Editing a minibinder against an Oceanospirillales coiled-coil protein

A lone tryptophan was the only aromatic residue at the target site, a mostly helical surface rich in charged side chains. The target was a coiled coil domain-containing protein from Oceanospirillales, or possibly one domain of it. All structures and outcomes here were computed predictions, with no experimental check.

Target sequence: MSTLQDEIKRLKDSLKQERDELRLQLNLAKAEVRDEWEDLEKDWDKFVGKLQQAGKEAGQTGKEVSETAKKMGEELRSGYQRIKDRLK

Starting binder, 76 residues: QLEEIKKKLSPKMRKAVEEAFEELEKNPDAPGNLAFYLWVVLMDEAEKQGGEEEMKKMRKIADELRKILEEEAAAQ

Computed backbone of the complex, before any changes:
């Protein structure tokens, strides 16, 4: 079993939890924060799509796609932190 | 059994399972990658349709599918 795949599974689960928590808070947010959130939702969709691609690619290409997916998840985490900062 | 598992799945999930096993026949070297693909698809679809309870069910199914993929790869 790949340790990179395990790491990515945990990252996705952590991001999903954070995403769900923030979604509950956004009903009272200003329009510009909601616009940024909508962009992050597009990035979430790209992240999940990249994970699907990573599972279907073999060998070196699969490792490269997996590393790209990991970076996309890390960027999502940063984006969620910015939303948290703007909601306080 | 694979056919019984497929009966429990939505059409989208079932298509993904069928694609994974077709790919395994072509490239039996990496069943773990196909198992990861199925985990991603099943968990995402379960979240959209049923939330946490459906996700728990699909997590077990994804693990069963991983085992079948690994067994079939070893048989080749």
């Amino acid at each position: 079993m790949s340790t990179l795949q395990d790491e990515i599974k945990r990252l996705k689960d952590s991001l999903k939890q954070e995403r769900d928590e923030l979604r509950l808070q956004l009903n009272l947010a200003k329009a510009e924060v909601r616009d940024e959130w909508e962009d992050l939702e597009k990035d979430w969709d790209k992240f999940v799509g990249k994970l699907q691609q990573a599972g279907k690619e073999a060998g070196q290409t699969g490792k490269e796609v997996s590393e790209t997916a990991k970076k996309m998840g890390e960027e999502l985490r940063s984006g969620y932190q910015r939303i948290k900062d703007r909601l306080k | 059994q694979l056919e019984e598992i497929k009966k429990k799945l939505s059409p989208k999930m079932r298509k993904a399972v069928e694609e994974a096993f077709e790919e395994l026949e072509k490239n039996p070297d990496a069943p773990g990658n196909l198992a990861f693909y199925l985990w991603v698809v099943l968990m995402d679809e379960a979240e959209k349709q049923g939330g946490e309870e459906e996700m728990k069910k699909m997590r077990k199914i994804a693990d069963e599918l991983r085992k079948i993929l690994e067994e079939e790869a070893a048989a080749q």

Each step edited the parent, meaning the best binder so far.

Step 1. The edits were p.Leu34Phe, p.Phe36Tyr and p.Met55Gln. Leu34 had grazed target Gly55, Phe36 had nestled among target Gln5, Ile8, Lys9 and Leu51, and Met55 had rested on target Lys16. Predicted binding was greatly reduced. The variant could not be placed reliably, leaving the cause open.

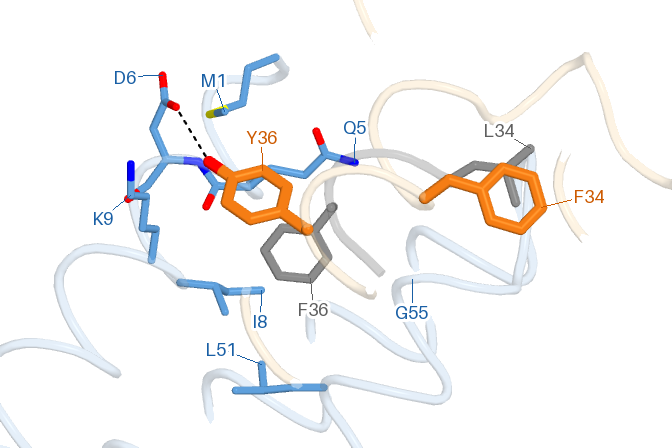
Edits p.Phe36Tyr and p.Leu34Phe, with old side chains gray, new ones orange, and target residues including Ile8, Leu51 and Gly55 blue. Dashes in these pictures mark polar contacts in a single prediction; the discussion ignores those that don't recur across predictions.

Step 2. This step combined p.Glu19Ala, p.Asn33Leu and p.Glu47Pro. Glu19 had brushed target Lys56, and Asn33 had hydrogen-bonded to target Gln5 and the Glu57 backbone. Glu47 had touched target Lys16 and formed a salt bridge with Arg19, near Asp20. The modelled interface deteriorated sharply, with no dependable pose. Lost polar pairings and a helix-disrupting proline were plausible causes.

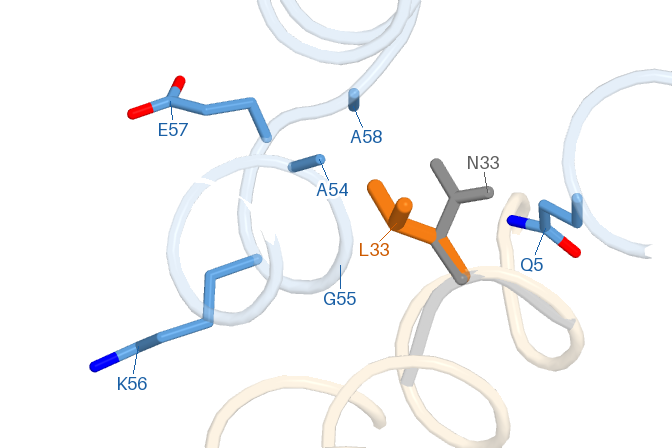
Edit p.Asn33Leu, overlaid on the parent's pose, with target Gln5 and Glu57.

Step 3. Edits p.Phe36Asp, p.Trp39Tyr and p.Val41Gln all fell in the binder's third helix. Beside the Phe36 contacts, Trp39 had lain against target Lys9 and Lys12, and Val41 against target Gln52. By the model, the variant was far less likely to bind. Its placement was uncertain, but a carboxylate probably suited target Ile8 and Leu51 poorly.

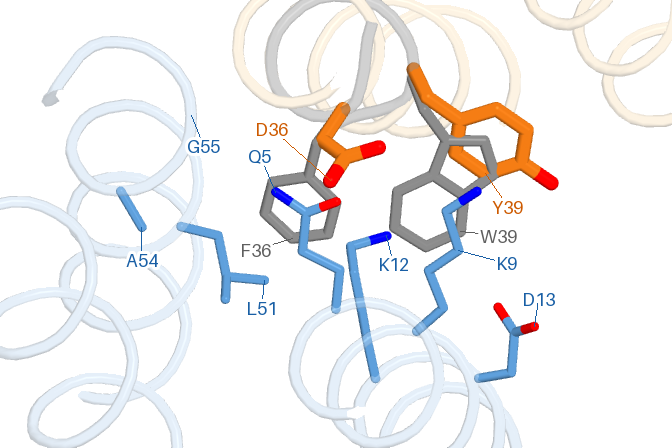
Edits p.Phe36Asp and p.Trp39Tyr, overlaid on the parent's pose, with target Lys9, Lys12 and Leu51.

Step 4. Edit p.Val40Ala came with p.Arg59Glu. Val40 had touched target Leu51 and Gln52, while Arg59 had scarcely reached target Asp13. Predicted binding improved, and this variant became the parent. Ala40 kept both contacts, perhaps letting the helices settle more comfortably. Glu59 put a negative charge near acidic target Asp13, which did not explain the gain, and neither edit was tested alone.

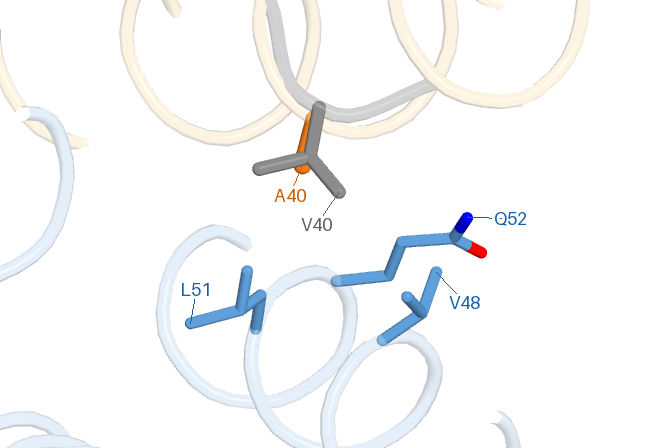
Edit p.Val40Ala with target Val48, Leu51 and Gln52.

Step 5. The sole edit, p.Met55Glu, replaced the methionine lying against target Lys16. The modelled interface improved, and the edit was carried forward. Glu55, in the binder's fourth helix, formed a salt bridge with that lysine, suggesting that pairing its charge was worth more than nonpolar contact.

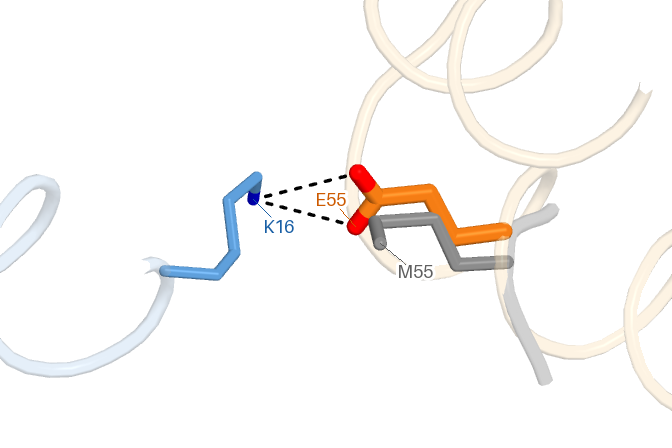
Edit p.Met55Glu with target Lys16.

Step 6. This variant carried p.Phe36Leu and p.Glu47Asp. In the parent, Phe36 touched target Met1, Gln5, Ile8, Lys9 and Leu51, while Glu47 touched target Lys16 and bridged to Arg19 and Arg23. The pair was predicted to impair binding. Leu36 met only target Lys9 and Gly55. Asp47 bridged to target Lys16 and Arg19, and both it and binder Glu55 lay near target Asp20. The smaller side chains may have lacked the necessary reach.

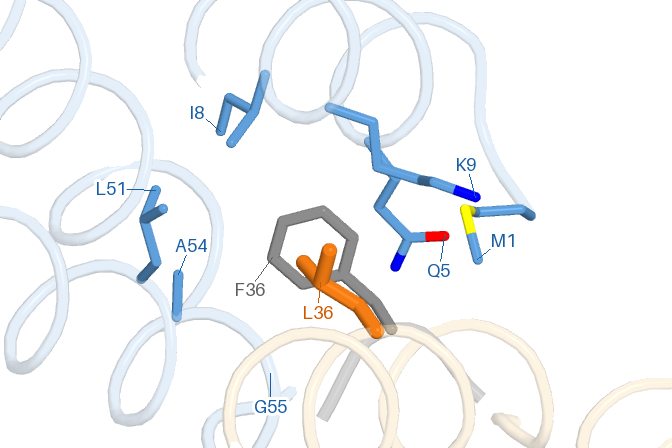
Edit p.Phe36Leu with target Ile8, Lys9, Leu51 and Gly55.

Step 7. Edits p.Trp39Tyr and p.Glu47Trp replaced the ring against target Lys9 and Lys12 and the acid paired with target Arg19 and Arg23. Predicted binding fell steeply. No reliable arrangement emerged, though tryptophan's inability to form salt bridges offered one likely reason.

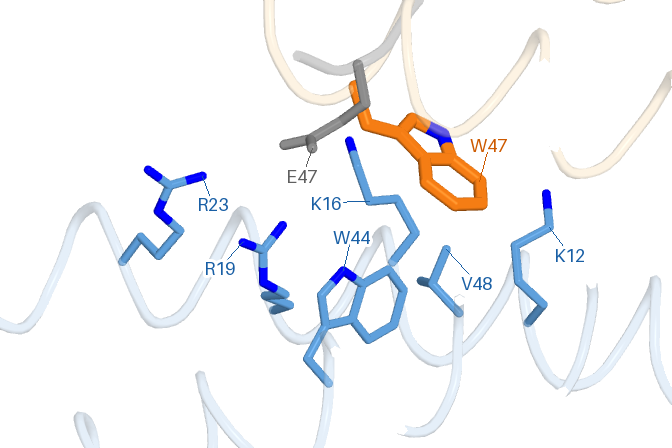
Edit p.Glu47Trp with target Lys16, Arg19, Arg23 and Trp44.

Step 8. Two neighbours changed through p.Ala35Val and p.Phe36Tyr. Ala35 had skimmed target Met1, which Phe36 also touched along with Ile8 and Leu51. The edits were expected to hurt badly, and the binder's position was unresolved. Valine's weaker helix preference or tyrosine's hydroxyl in a nonpolar spot might have contributed.

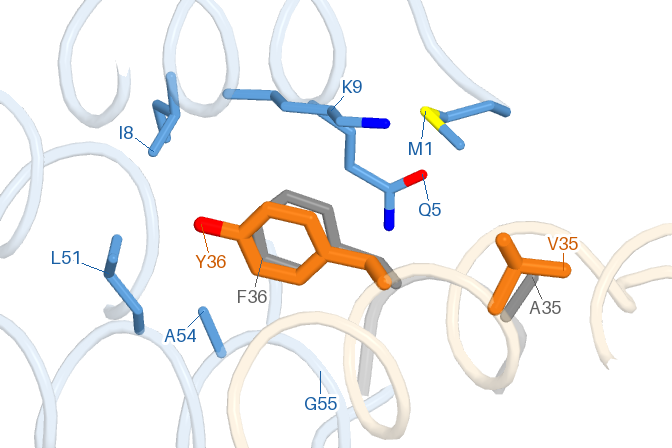
Edits p.Phe36Tyr and p.Ala35Val with target Met1, Ile8 and Leu51.

Step 9. The edits were p.Glu19Asp, p.Tyr37Gly and p.Val41Ala. Glu19 had brushed target Lys56, Tyr37 had covered target Gln52, Gly55 and Lys56, and Val41 had touched Gln52. Predicted binding was reduced. Asp19 made no lasting contact, Gly37 only grazed target Gly55, and Ala41 retained Gln52. Target Lys9 lost binder Phe36 but gained a salt bridge to Glu59. Losing the tyrosine's broad surface plausibly outweighed such gains.

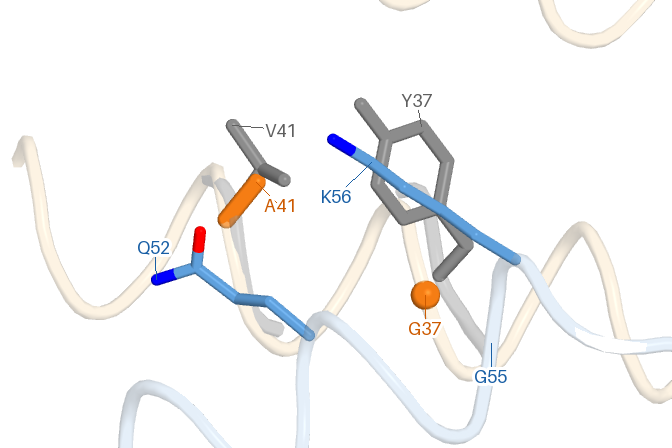
Edits p.Tyr37Gly and p.Val41Ala with target Gln52, Gly55 and Lys56.

Step 10. Next came p.Gly32Gln, p.Phe36Thr and p.Val41His. Gly32 had lightly met target Met1 and Gln5, Phe36 had covered the patch around target Ile8 and Leu51, and Val41 had touched target Gln52. The modelled interface deteriorated severely. Gln32 grazed target Gln5 and His41 kept Gln52, but Thr36 reached only target Gly55. The uncovered nonpolar patch seemed the likeliest cause.

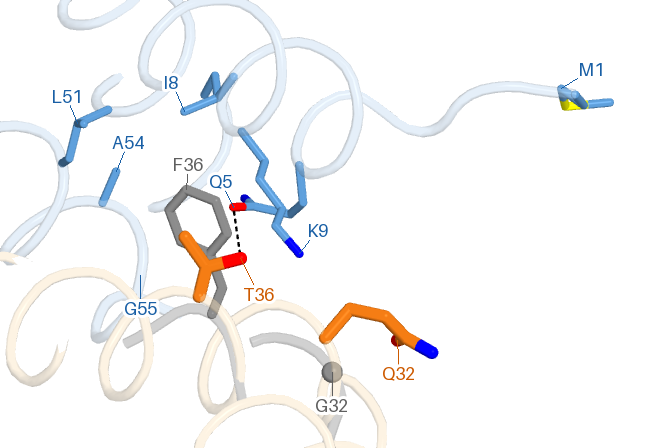
Edits p.Phe36Thr and p.Gly32Gln with target Gln5, Ile8, Leu51 and Gly55.

Step 11. Edits p.Gly32Met, p.Phe36Tyr and p.Tyr37Ser altered residues facing target Gln5, Ile8 and Lys56, respectively. Binding became much less likely, by the model. Met32 touched target Gln5 and Lys9. Tyr36 met target Ile8, Lys12 and Leu51 and hydrogen-bonded to Ser66, while Ser37 bonded to the target's Gln52 backbone. These additions apparently did not repay the lost packing, including that of binder Trp39 against target Lys9.

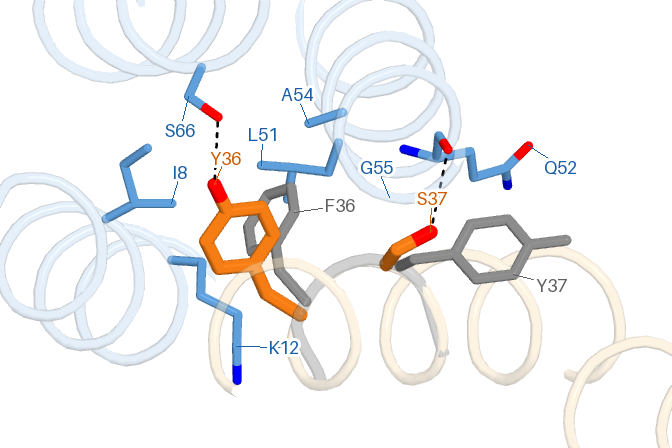
Edits p.Phe36Tyr and p.Tyr37Ser, with the parent overlaid on the new pose, beside target Ile8, Gln52 and Ser66.

Step 12. This step combined p.Met13Gln, p.Val41Tyr and p.Ala62Val. Of the old residues, only Val41 had a consistent partner, target Gln52. The set was predicted to improve binding and entered the parent. Tyr41 kept that partner, while Gln13 and Val62 found none. Binder Glu47 gained a salt bridge to target Lys16, Glu59 no longer sat near target Asp13, and Phe36 lost target Lys9. Better charge pairing may have helped, but no single edit could be credited.

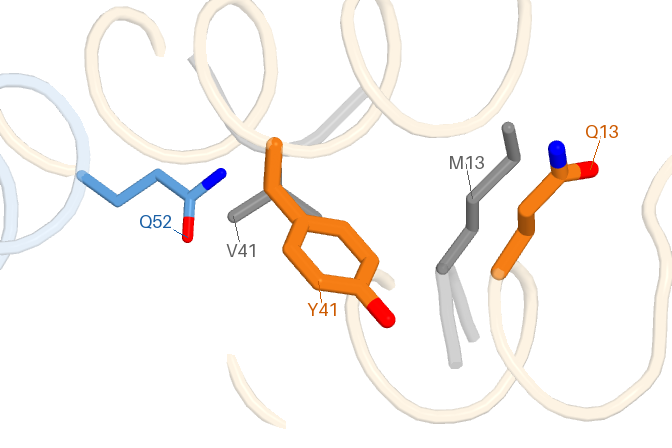
Edits p.Val41Tyr and p.Met13Gln with target Gln52.

Step 13. Edit p.Trp39Tyr came with p.Lys67Glu. Trp39 had spanned target Lys9, Lys12 and Leu51, whereas Lys67 had no regular target contact. Predicted binding was reduced. Tyr39 kept only target Lys9 and added a hydrogen bond to Asp13, probably a poor exchange for the larger ring's packing, although the charge reversal could also have mattered.

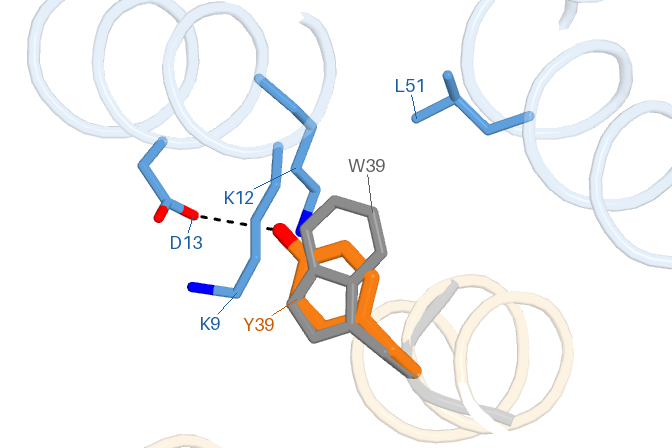
Edit p.Trp39Tyr with target Lys9, Lys12, Asp13 and Leu51.

Step 14. The edits were p.Phe36Met, p.Asp44Tyr and p.Glu47Gln. Phe36 had touched target Met1, Gln5, Ile8 and Leu51, Asp44 had leaned on target Val48, and Glu47 had bridged to target Lys16, Arg19 and Arg23. Together they were expected to hurt greatly. Without a trustworthy pose, the lost ring and neutralized acids remained only suspects.

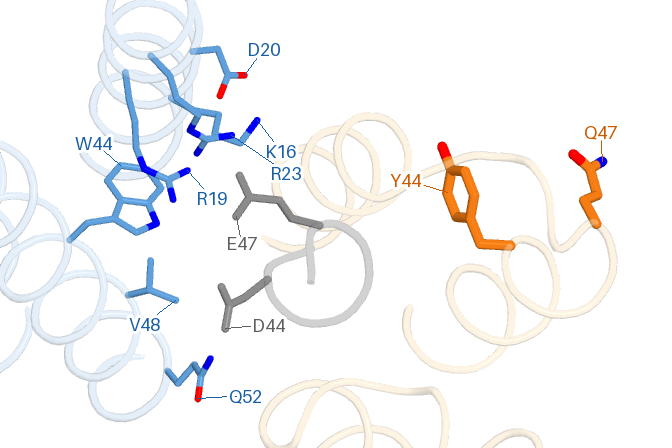
Edits p.Glu47Gln and p.Asp44Tyr, overlaid on the parent's pose, with target Lys16, Arg19, Arg23 and Val48.

Step 15. A single edit, p.Pro31Ala, changed a third-helix residue without a stable target contact. Predicted binding was essentially unchanged, and the parent was retained. Ala31 likewise found no partner. Binder Asn33 regained its hydrogen bond to the target's Glu57 backbone, with no evident benefit.

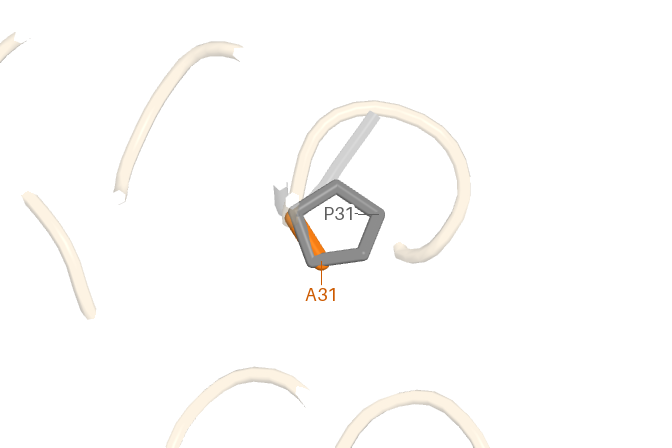
Edit p.Pro31Ala, with no target residue near enough to draw.

Step 16. This variant carried p.Phe36Leu, p.Tyr37Glu and p.Glu55Asp. The two rings had covered target residues including Ile8, Leu51 and Gln52, and Glu55 had paired with target Lys16, near Asp20. The modelled interface deteriorated drastically, leaving no credible pose. Removing adjacent aromatics while shortening the acid probably cost too much contact.

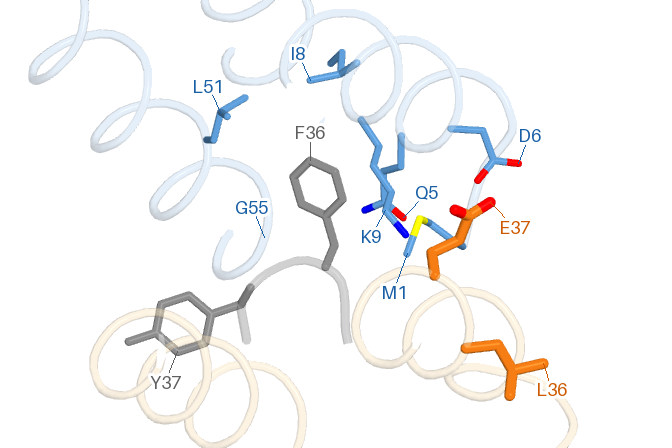
Edits p.Phe36Leu and p.Tyr37Glu, overlaid on the parent's pose, with target Ile8, Leu51 and Gly55.

Step 17. Edits p.Trp39Tyr, p.Tyr41Ile and p.Glu72Ala came together. Trp39 had touched target Lys9, Lys12 and Leu51, Tyr41 had touched target Gln52, and Glu72 had no persistent partner. Predicted binding was greatly reduced. Tyr39 again met target Lys9 and bonded to Asp13, Ile41 kept Gln52, and Ala72 remained unengaged. Binder Phe36 gained target Gly55, but Tyr37 lost target Gln52, which may partly explain the larger decline than in step 13.

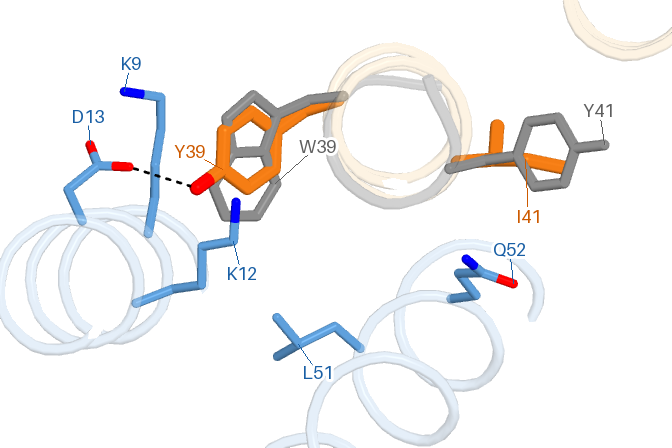
Edits p.Trp39Tyr and p.Tyr41Ile with target Lys9, Lys12, Asp13, Leu51 and Gln52.

The best design came from step 12 and carried p.Met13Gln, p.Val40Ala, p.Val41Tyr, p.Met55Glu, p.Arg59Glu and p.Ala62Val. Its predicted binding was greatly improved over the start, and its interface was modelled with confidence.

Final sequence: QLEEIKKKLSPKQRKAVEEAFEELEKNPDAPGNLAFYLWAYLMDEAEKQGGEEEEKKMEKIVDELRKILEEEAAAQ

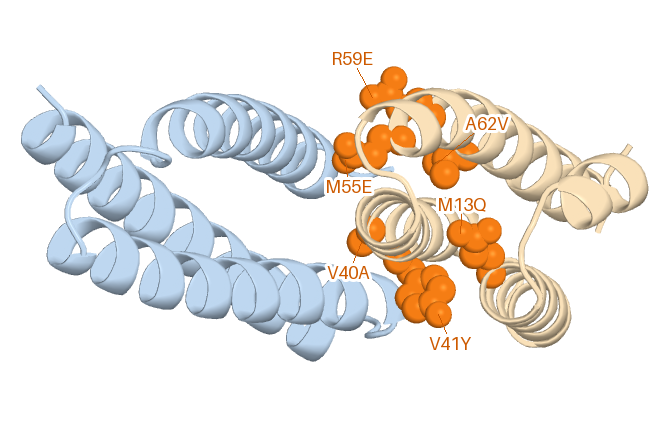
The final complex, with the target pale blue, the binder pale orange, and side chains differing from the start as orange spheres.

The predictions favored an aromatic face on the binder's third helix: Phe36 against target Met1, Gln5, Ile8 and Leu51, Tyr37 over target Gln52, Gly55 and Lys56, and Trp39 across target Lys9, Lys12 and Leu51. Small Ala40 and aromatic Tyr41 fitted beside target Gln52, though both arrived with other edits. Binder Asn33 hydrogen-bonded to target Gln5, and Asp44 rested on target Val48.

They also favored glutamates facing the target's basic stretch, with Glu47 reaching target Lys16, Arg19 and Arg23, and Glu55 sharing Lys16. Only Glu55 was isolated as an improvement. Every variant replacing binder Phe36, Tyr37, Trp39 or Glu47 fared worse, although each carried several edits. The predictions therefore argued against shrinking those rings, trading their packing for hydrogen bonds, or shortening or neutralizing Glu47.